Q: The target is the putative pre-16S rRNA nuclease from Chromohalobacter salexigens.

Target sequence: MAEAGQRLVLAFDFGTRRIGVAVGNEMLGSATALAPLPARDGIPDWQQIAALLEEWQPDLLVVGLPLNMDGTESDMSRRARKFGNRLHGRFGKPVEVFDERGSTRAAKRIARDAGHRGNYRDDGVDGIAAQLILESFFADDTFLQRMP

Starting minibinder: MLTEEEEKEIALKALMKLYPFLMKRFKYVMKRLKEWDKLSEEGREITISNLIQVLRDFKELFKMFEEVLQ

Predicted starting complex, target first:
Amino acid sequence: MAEAGQRLVLAFDFGTRRIGVAVGNEMLGSATALAPLPARDGIPDWQQIAALLEEWQPDLLVVGLPLNMDGTESDMSRRARKFGNRLHGRFGKPVEVFDERGSTRAAKRIARDAGHRGNYRDDGVDGIAAQLILESFFADDTFLQRMP
Amino acid sequence: MLTEEEEKEIALKALMKLYPFLMKRFKYVMKRLKEWDKLSEEGREITISNLIQVLRDFKELFKMFEEVLQ
């Protein structure tokens, strides 16, 4: 198991038609947007996720949690939590949820808008949102975690 | 408490694990570049951004190696 600060992390931006994916390493604090995973009513092809985990061998999985701005659960955030629980249950990997609110608001809005307007083909649009989630997670884990 | 040599060994192992990961990211980005004509404008922007970031990450990796080995 990699030490804190050295973890290789996959992040997911849950959606009912597509799930955005990004990969990064805490040491570098950066992420690469990967092709999104197709989903049917929020259910992905679990074999595609298994292949992704085999390819990247992540130490941690992160799922973005799209809470309402007032901090209450949205329908989508409840589904995202369920997706995270299924990831943990199926693959035994540690899973953390990450609150998407805060200073990343403009970037999150842009990523969400792109996902709704984007071509269904895997052109990396949904991966932007996952990349932003992961990079925000890295920033919060290292420096901004000390500031509530 | 770790000795200087133990700290260097741990750092070196971490860097050696990072290199194959960056190579995988680079290969993924190159695959997207090969598919350039199929990408939307937004997909092209993401691919270029990913390429720039991977190149920056390699520069950082090499700096980290240099610092550990000195």

A: All structures and outcomes here come from computation, not from experiment.

Q: The first mutant combines L22Y and Q53M. Binder L22 rests on target L28, and binder Q53 on target S30. Is it predicted to bind more or less strongly than the start?

A: Less strongly, so the start remains the reference, meaning the best design so far. The mutant cannot be placed reliably on the target, leaving the cause open.

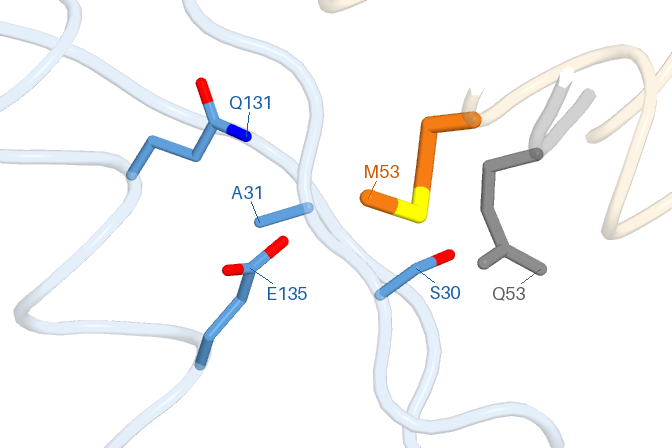
Q53M beside target S30, A31, Q131 and E135, with the old side chain gray, the new one orange and target residues blue. These views use one predicted model apiece and draw its polar contacts as dashes; the discussion ignores those that don't recur across predictions.

Q: Explain what V29Q with M64F does. The valine grazes target T32, and the methionine target M27 and L28.

A: Predicted binding falls sharply, and no dependable arrangement emerges. These fringe positions may lack room for larger side chains.

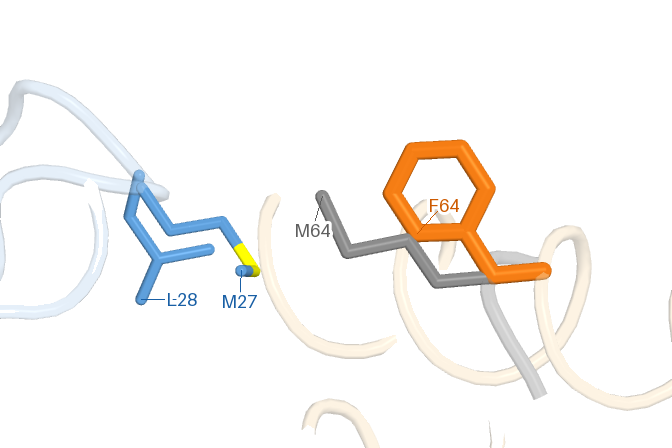
M64F beside target M27 and L28.

Q: What is the expected effect of K24M with G43K? Binder K24 hydrogen-bonds to target E55's backbone and lies against target W56; the glycine skims target D123.

A: Binding is expected to diminish. The new contacts are uncertain, but methionine cannot supply the lysine's hydrogen bond.

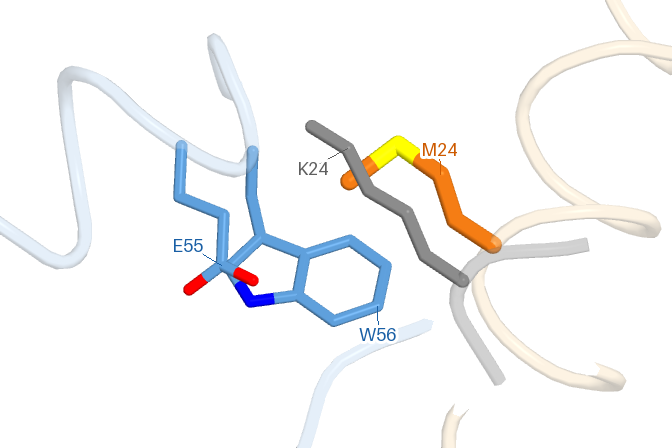
K24M beside target E55 and W56.

Q: Does L18N with D57Y improve affinity? The leucine nestles against target N25, M27 and L28; the aspartate meets target L28 and hydrogen-bonds to target S30.

A: No, predicted affinity drops steeply, with no trustworthy pose. Polar asparagine probably suits that greasy patch poorly, and tyrosine may disrupt the hydrogen bond.

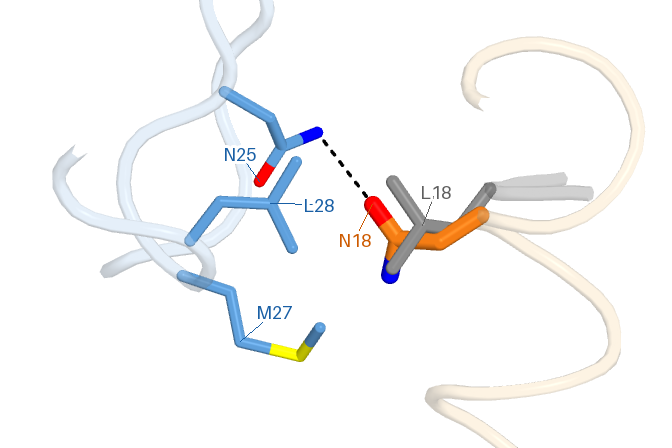
L18N beside target N25, M27 and L28.

Q: Next, K24M, at the contact with target E55 and W56, comes with R32H, whose arginine brushes target D123. Is binding weaker or stronger than the reference's?

A: It is predicted to be weaker, with the geometry unresolved. Both K24M mutants lose ground, which suggests the lysine matters, though neither isolates it.

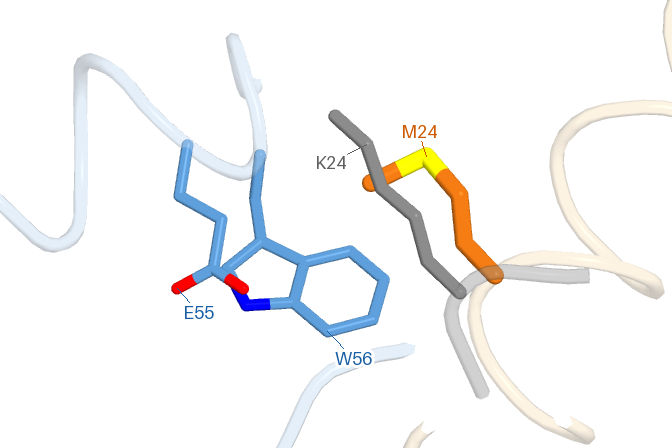
K24M with target E55 and W56.

Q: Explain the effect of L39F with Q53S. The leucine, in the binder's loop, grazes target D123, and the glutamine leans on target S30.

A: Computed binding is about the same, and the reference stays. Phenylalanine still grazes target D123, while the shorter serine only just reaches target S30, so close packing there seems dispensable.

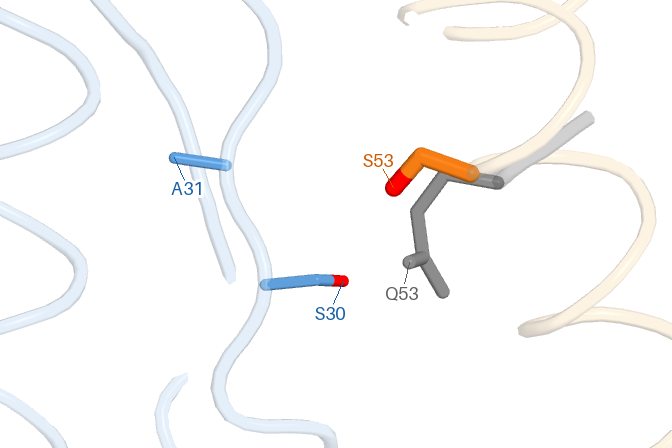
Q53S beside target S30 and A31.

Q: What should I expect from F21D with E35N? In the binder's first helix, F21 covers target L8, V23, G24, N25 and W56, while binder E35 has no lasting contact.

A: Binding is expected to improve greatly, and this mutant becomes the reference. Aspartate keeps only the packing against target L8 and sits near the like-charged target D59. However, binder K17 gains a salt bridge to that D59 and a hydrogen bond to target Q6's backbone, and binder K24 switches its backbone partner from target E55 to W56. Removing the ring may let the helix settle better, though E35N could contribute.

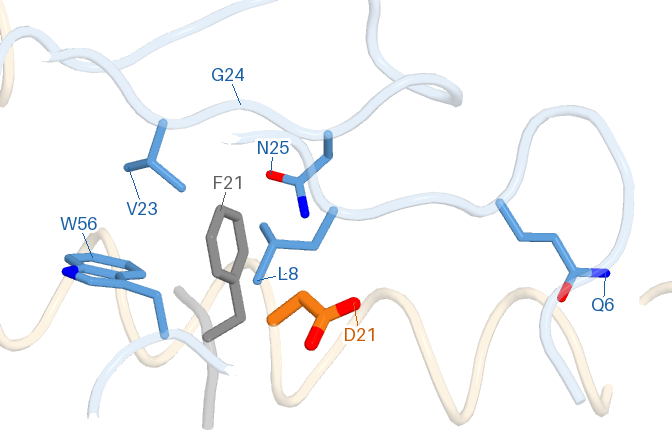
F21D among target Q6, L8, V23, G24, N25 and W56.

Q: Does adding L18R and L22E raise affinity? Both leucines touch target L28, and binder L18 also meets target N25 and M27.

A: No, modelled affinity falls far below the reference's, and the binder's placement is unclear. Charges probably fit badly against this hydrophobic loop.

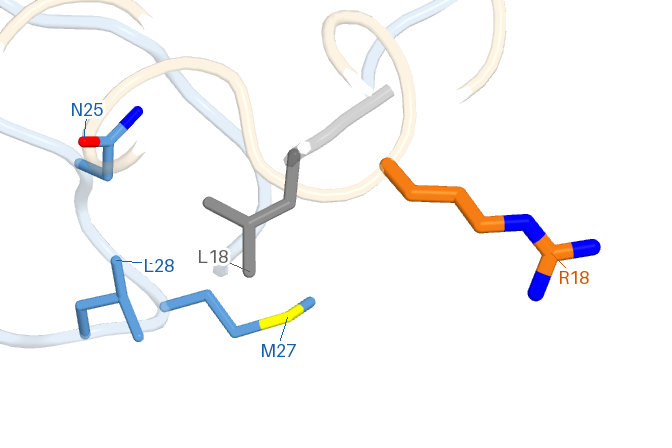
L18R laid onto the earlier design's pose, beside target N25, M27 and L28.

Q: Does a K17I, M64Q mutant bind better or worse? The lysine bonds to target D59 and Q6; the methionine skims target M27 and L28.

A: Far worse, by prediction. Isoleucine merely brushes target Q6, and glutamine makes no steady contact. Binder A14 loses target Q6, and binder K24 its bond to target W56. A new salt bridge between binder E42 and target R117 apparently cannot compensate. Losing the lysine's bonds is a plausible cause.

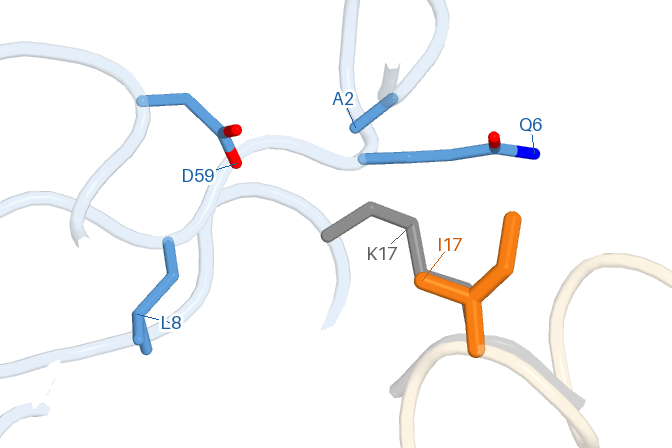
K17I beside target A2, Q6, L8 and D59.

Q: Explain what L18W with V29H does. The leucine sits on target N25, M27 and L28, and the valine lightly touches target T32.

A: It severely impairs predicted binding, with no reliable structure to inspect. Tryptophan may be too bulky: polar, charged and large replacements for binder L18 all fare badly, though always alongside another edit.

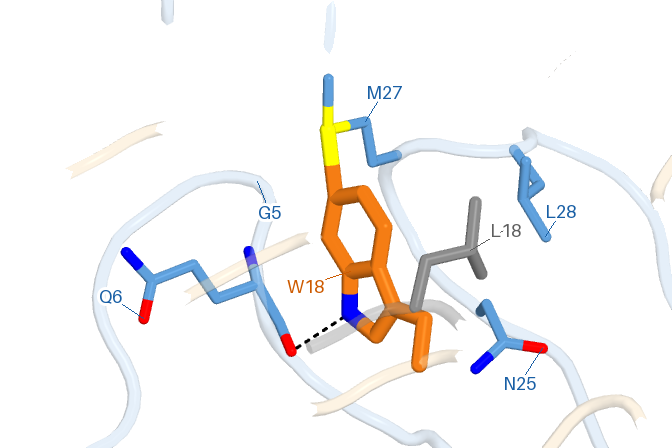
L18W beside target Q6, N25, M27 and L28.

Q: What is expected of I10E with L61V? They lie in the binder's first and second helices respectively, and neither old residue steadily contacts the target.

A: Stronger binding is expected, and both edits join the reference. Glutamate makes no lasting contact and valine just grazes target L28. Elsewhere, binder R32 settles against target D123 and binder I46 against target V125, while binder K17 loses its bond to target Q6. The edited residues' own contacts don't explain the gain; the helices may shift subtly.

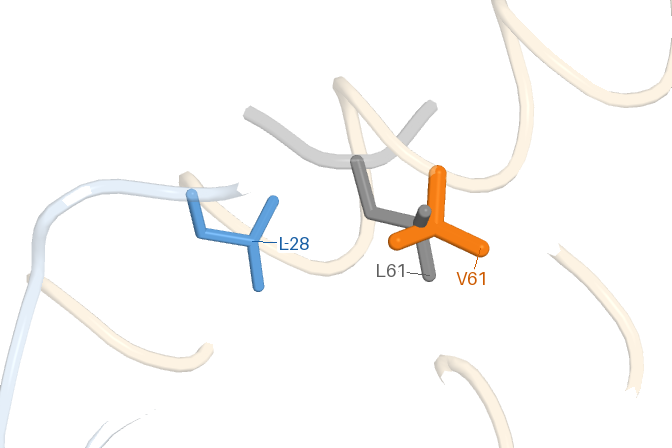
L61V beside target L28.

Q: Is affinity improved by R25A with L39I? The arginine lies against target V23, A31 and W56 and hydrogen-bonds to target N25, S30 and T32. The leucine now rests on target D123.

A: No, computed affinity plunges. The new contacts cannot be assigned, but alanine has no means of rebuilding the arginine's network, which is the likely cost.

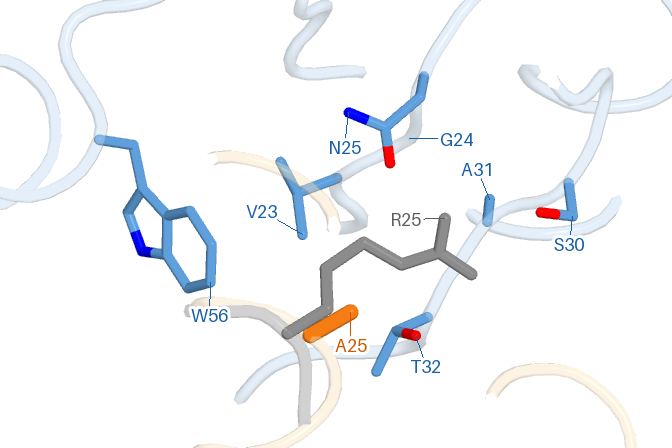
R25A laid onto the earlier design's pose, near target V23, N25, S30, T32 and W56.

Q: Is binding poorer or stronger with S40N and I46W? The serine hydrogen-bonds to target D123, and the isoleucine fits against target G124, V125 and I128.

A: It is predicted to be poorer. Asparagine loses that bond and only skims target N119 and Y120, while tryptophan retains just target I128. The larger side chains probably fit this corner less snugly.

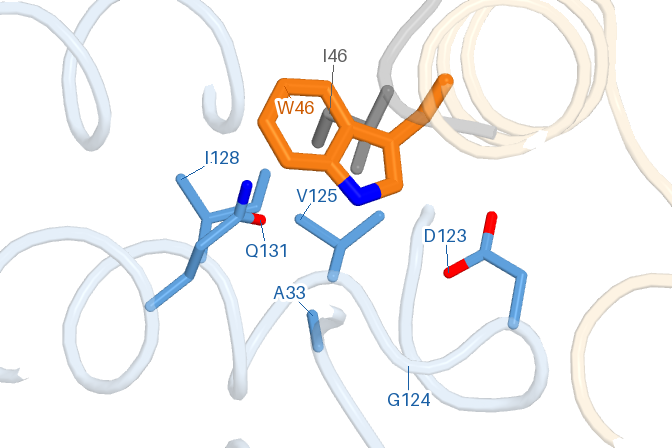
I46W near target D123, G124, V125 and I128.

Q: Explain the effect of R25H with L39F. Again, the arginine bonds to target N25, S30 and T32, and the leucine meets target D123.

A: Modelled binding is much weaker, without a settled pose. L39F appears earlier in a neutral pair, so suspicion falls on histidine, probably too short to replace arginine.

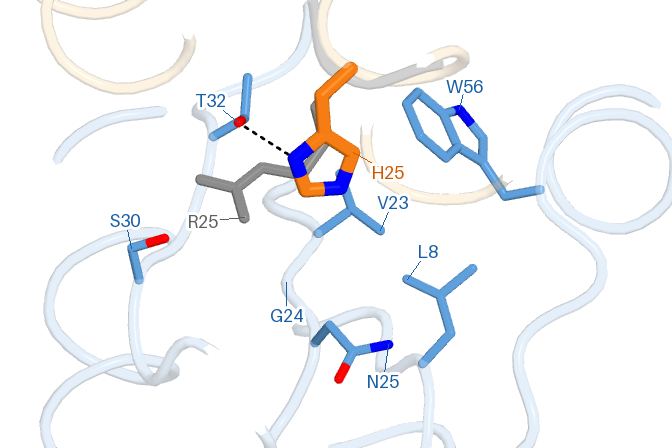
R25H near target V23, N25, S30, T32 and W56.

Q: What is the expected effect of D21F with N50H? The aspartate touches target L8, and the asparagine target T32.

A: A large loss of binding is expected. Phenylalanine again covers target L8, V23, G24, N25 and W56, and histidine meets target T32 and A33 and hydrogen-bonds to target Q131. Yet binder R25 loses target V23 and N25, and binder K17 loses target A2. The ring may crowd out the arginine.

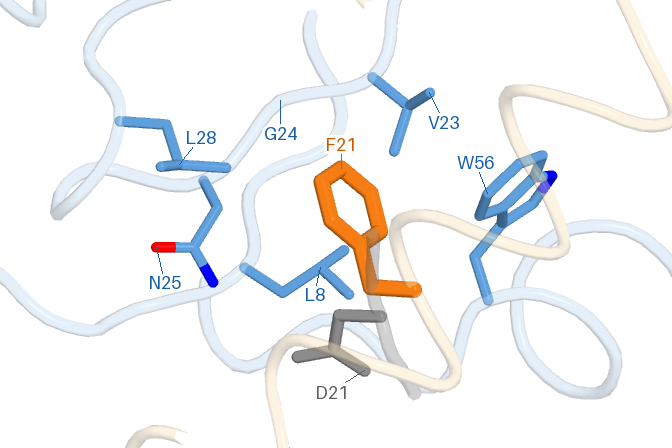
D21F among target L8, V23, G24, N25 and W56.

Q: Does L22R with Q53R improve affinity? The old residues lean on target L28 and S30 respectively.

A: No, predicted affinity drops heavily, and the docking is uncertain. Arginine probably makes a poor partner for target L28, though either edit could be responsible.

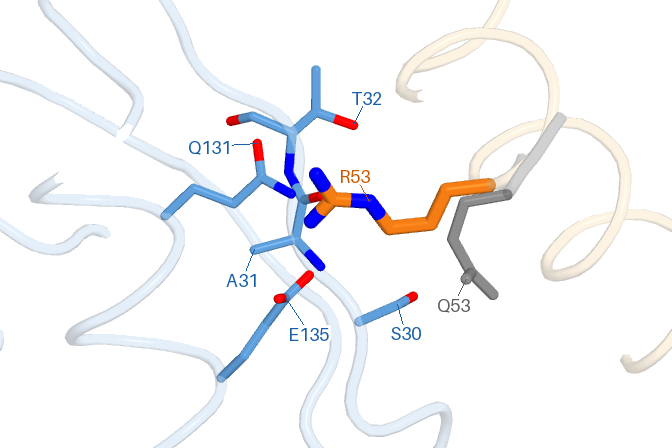
Q53R laid onto the earlier design's pose, near target S30, A31, T32, Q131 and E135.

Q: Does D21F with V54T bind more or less strongly than the reference? The aspartate contacts target L8, and the valine brushes target T32.

A: Much less strongly, in the prediction. Threonine has no steady contact. The ring regains its old patch plus target L28, and again binder R25 loses target V23 and N25, and binder K17 target A2. The same losses with a different companion edit point toward phenylalanine.

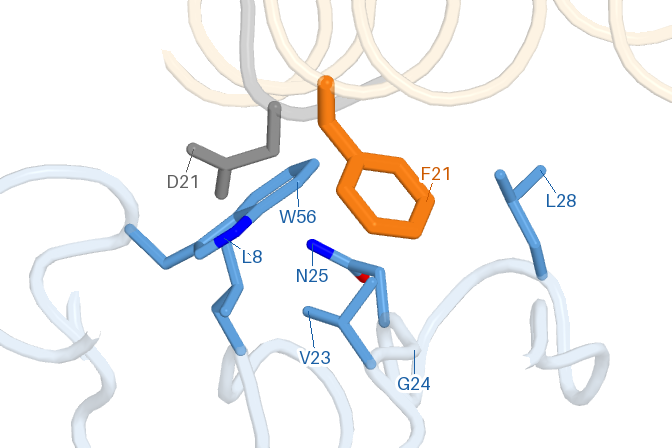
D21F among target L8, V23, G24, N25, L28 and W56.

Q: Which design ranks best overall?

A: The one carrying I10E, F21D, E35N and L61V, predicted to bind far better than the start.

Final sequence: MLTEEEEKEEALKALMKLYPDLMKRFKYVMKRLKNWDKLSEEGREITISNLIQVLRDFKEVFKMFEEVLQ

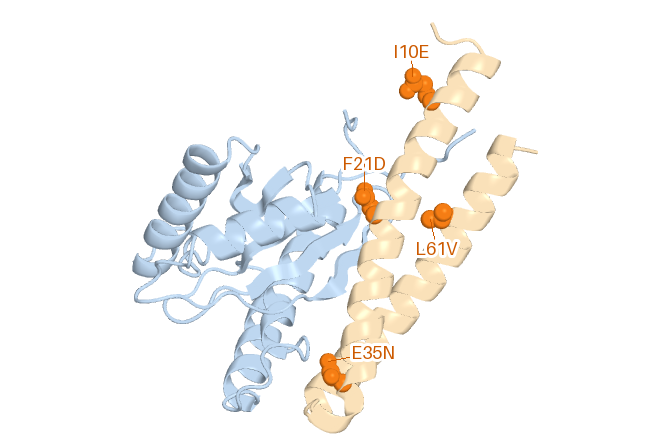
The whole final complex, with the target pale blue, the binder pale orange and side chains that differ from the start as orange spheres.

Q: What does this target want from a binder?

A: The predictions favor an arginine at binder position 25, bonding to target N25, S30 and T32, and a small residue such as aspartate at 21 that seems to leave it room. They favor leucines at 18 and 22 against the target's M27 and L28 loop, and lysines at 17 and 24 for target D59 and the backbone around target E55. Binder S40 and I46 appear to suit the target's D123 to I128 stretch, while binder position 53 tolerates serine.

They argue against phenylalanine at 21 despite its broader contact, charge or extra bulk at 18 and 22, and shorter side chains at 25. Because the edits all come in pairs, these single-position preferences remain inferences.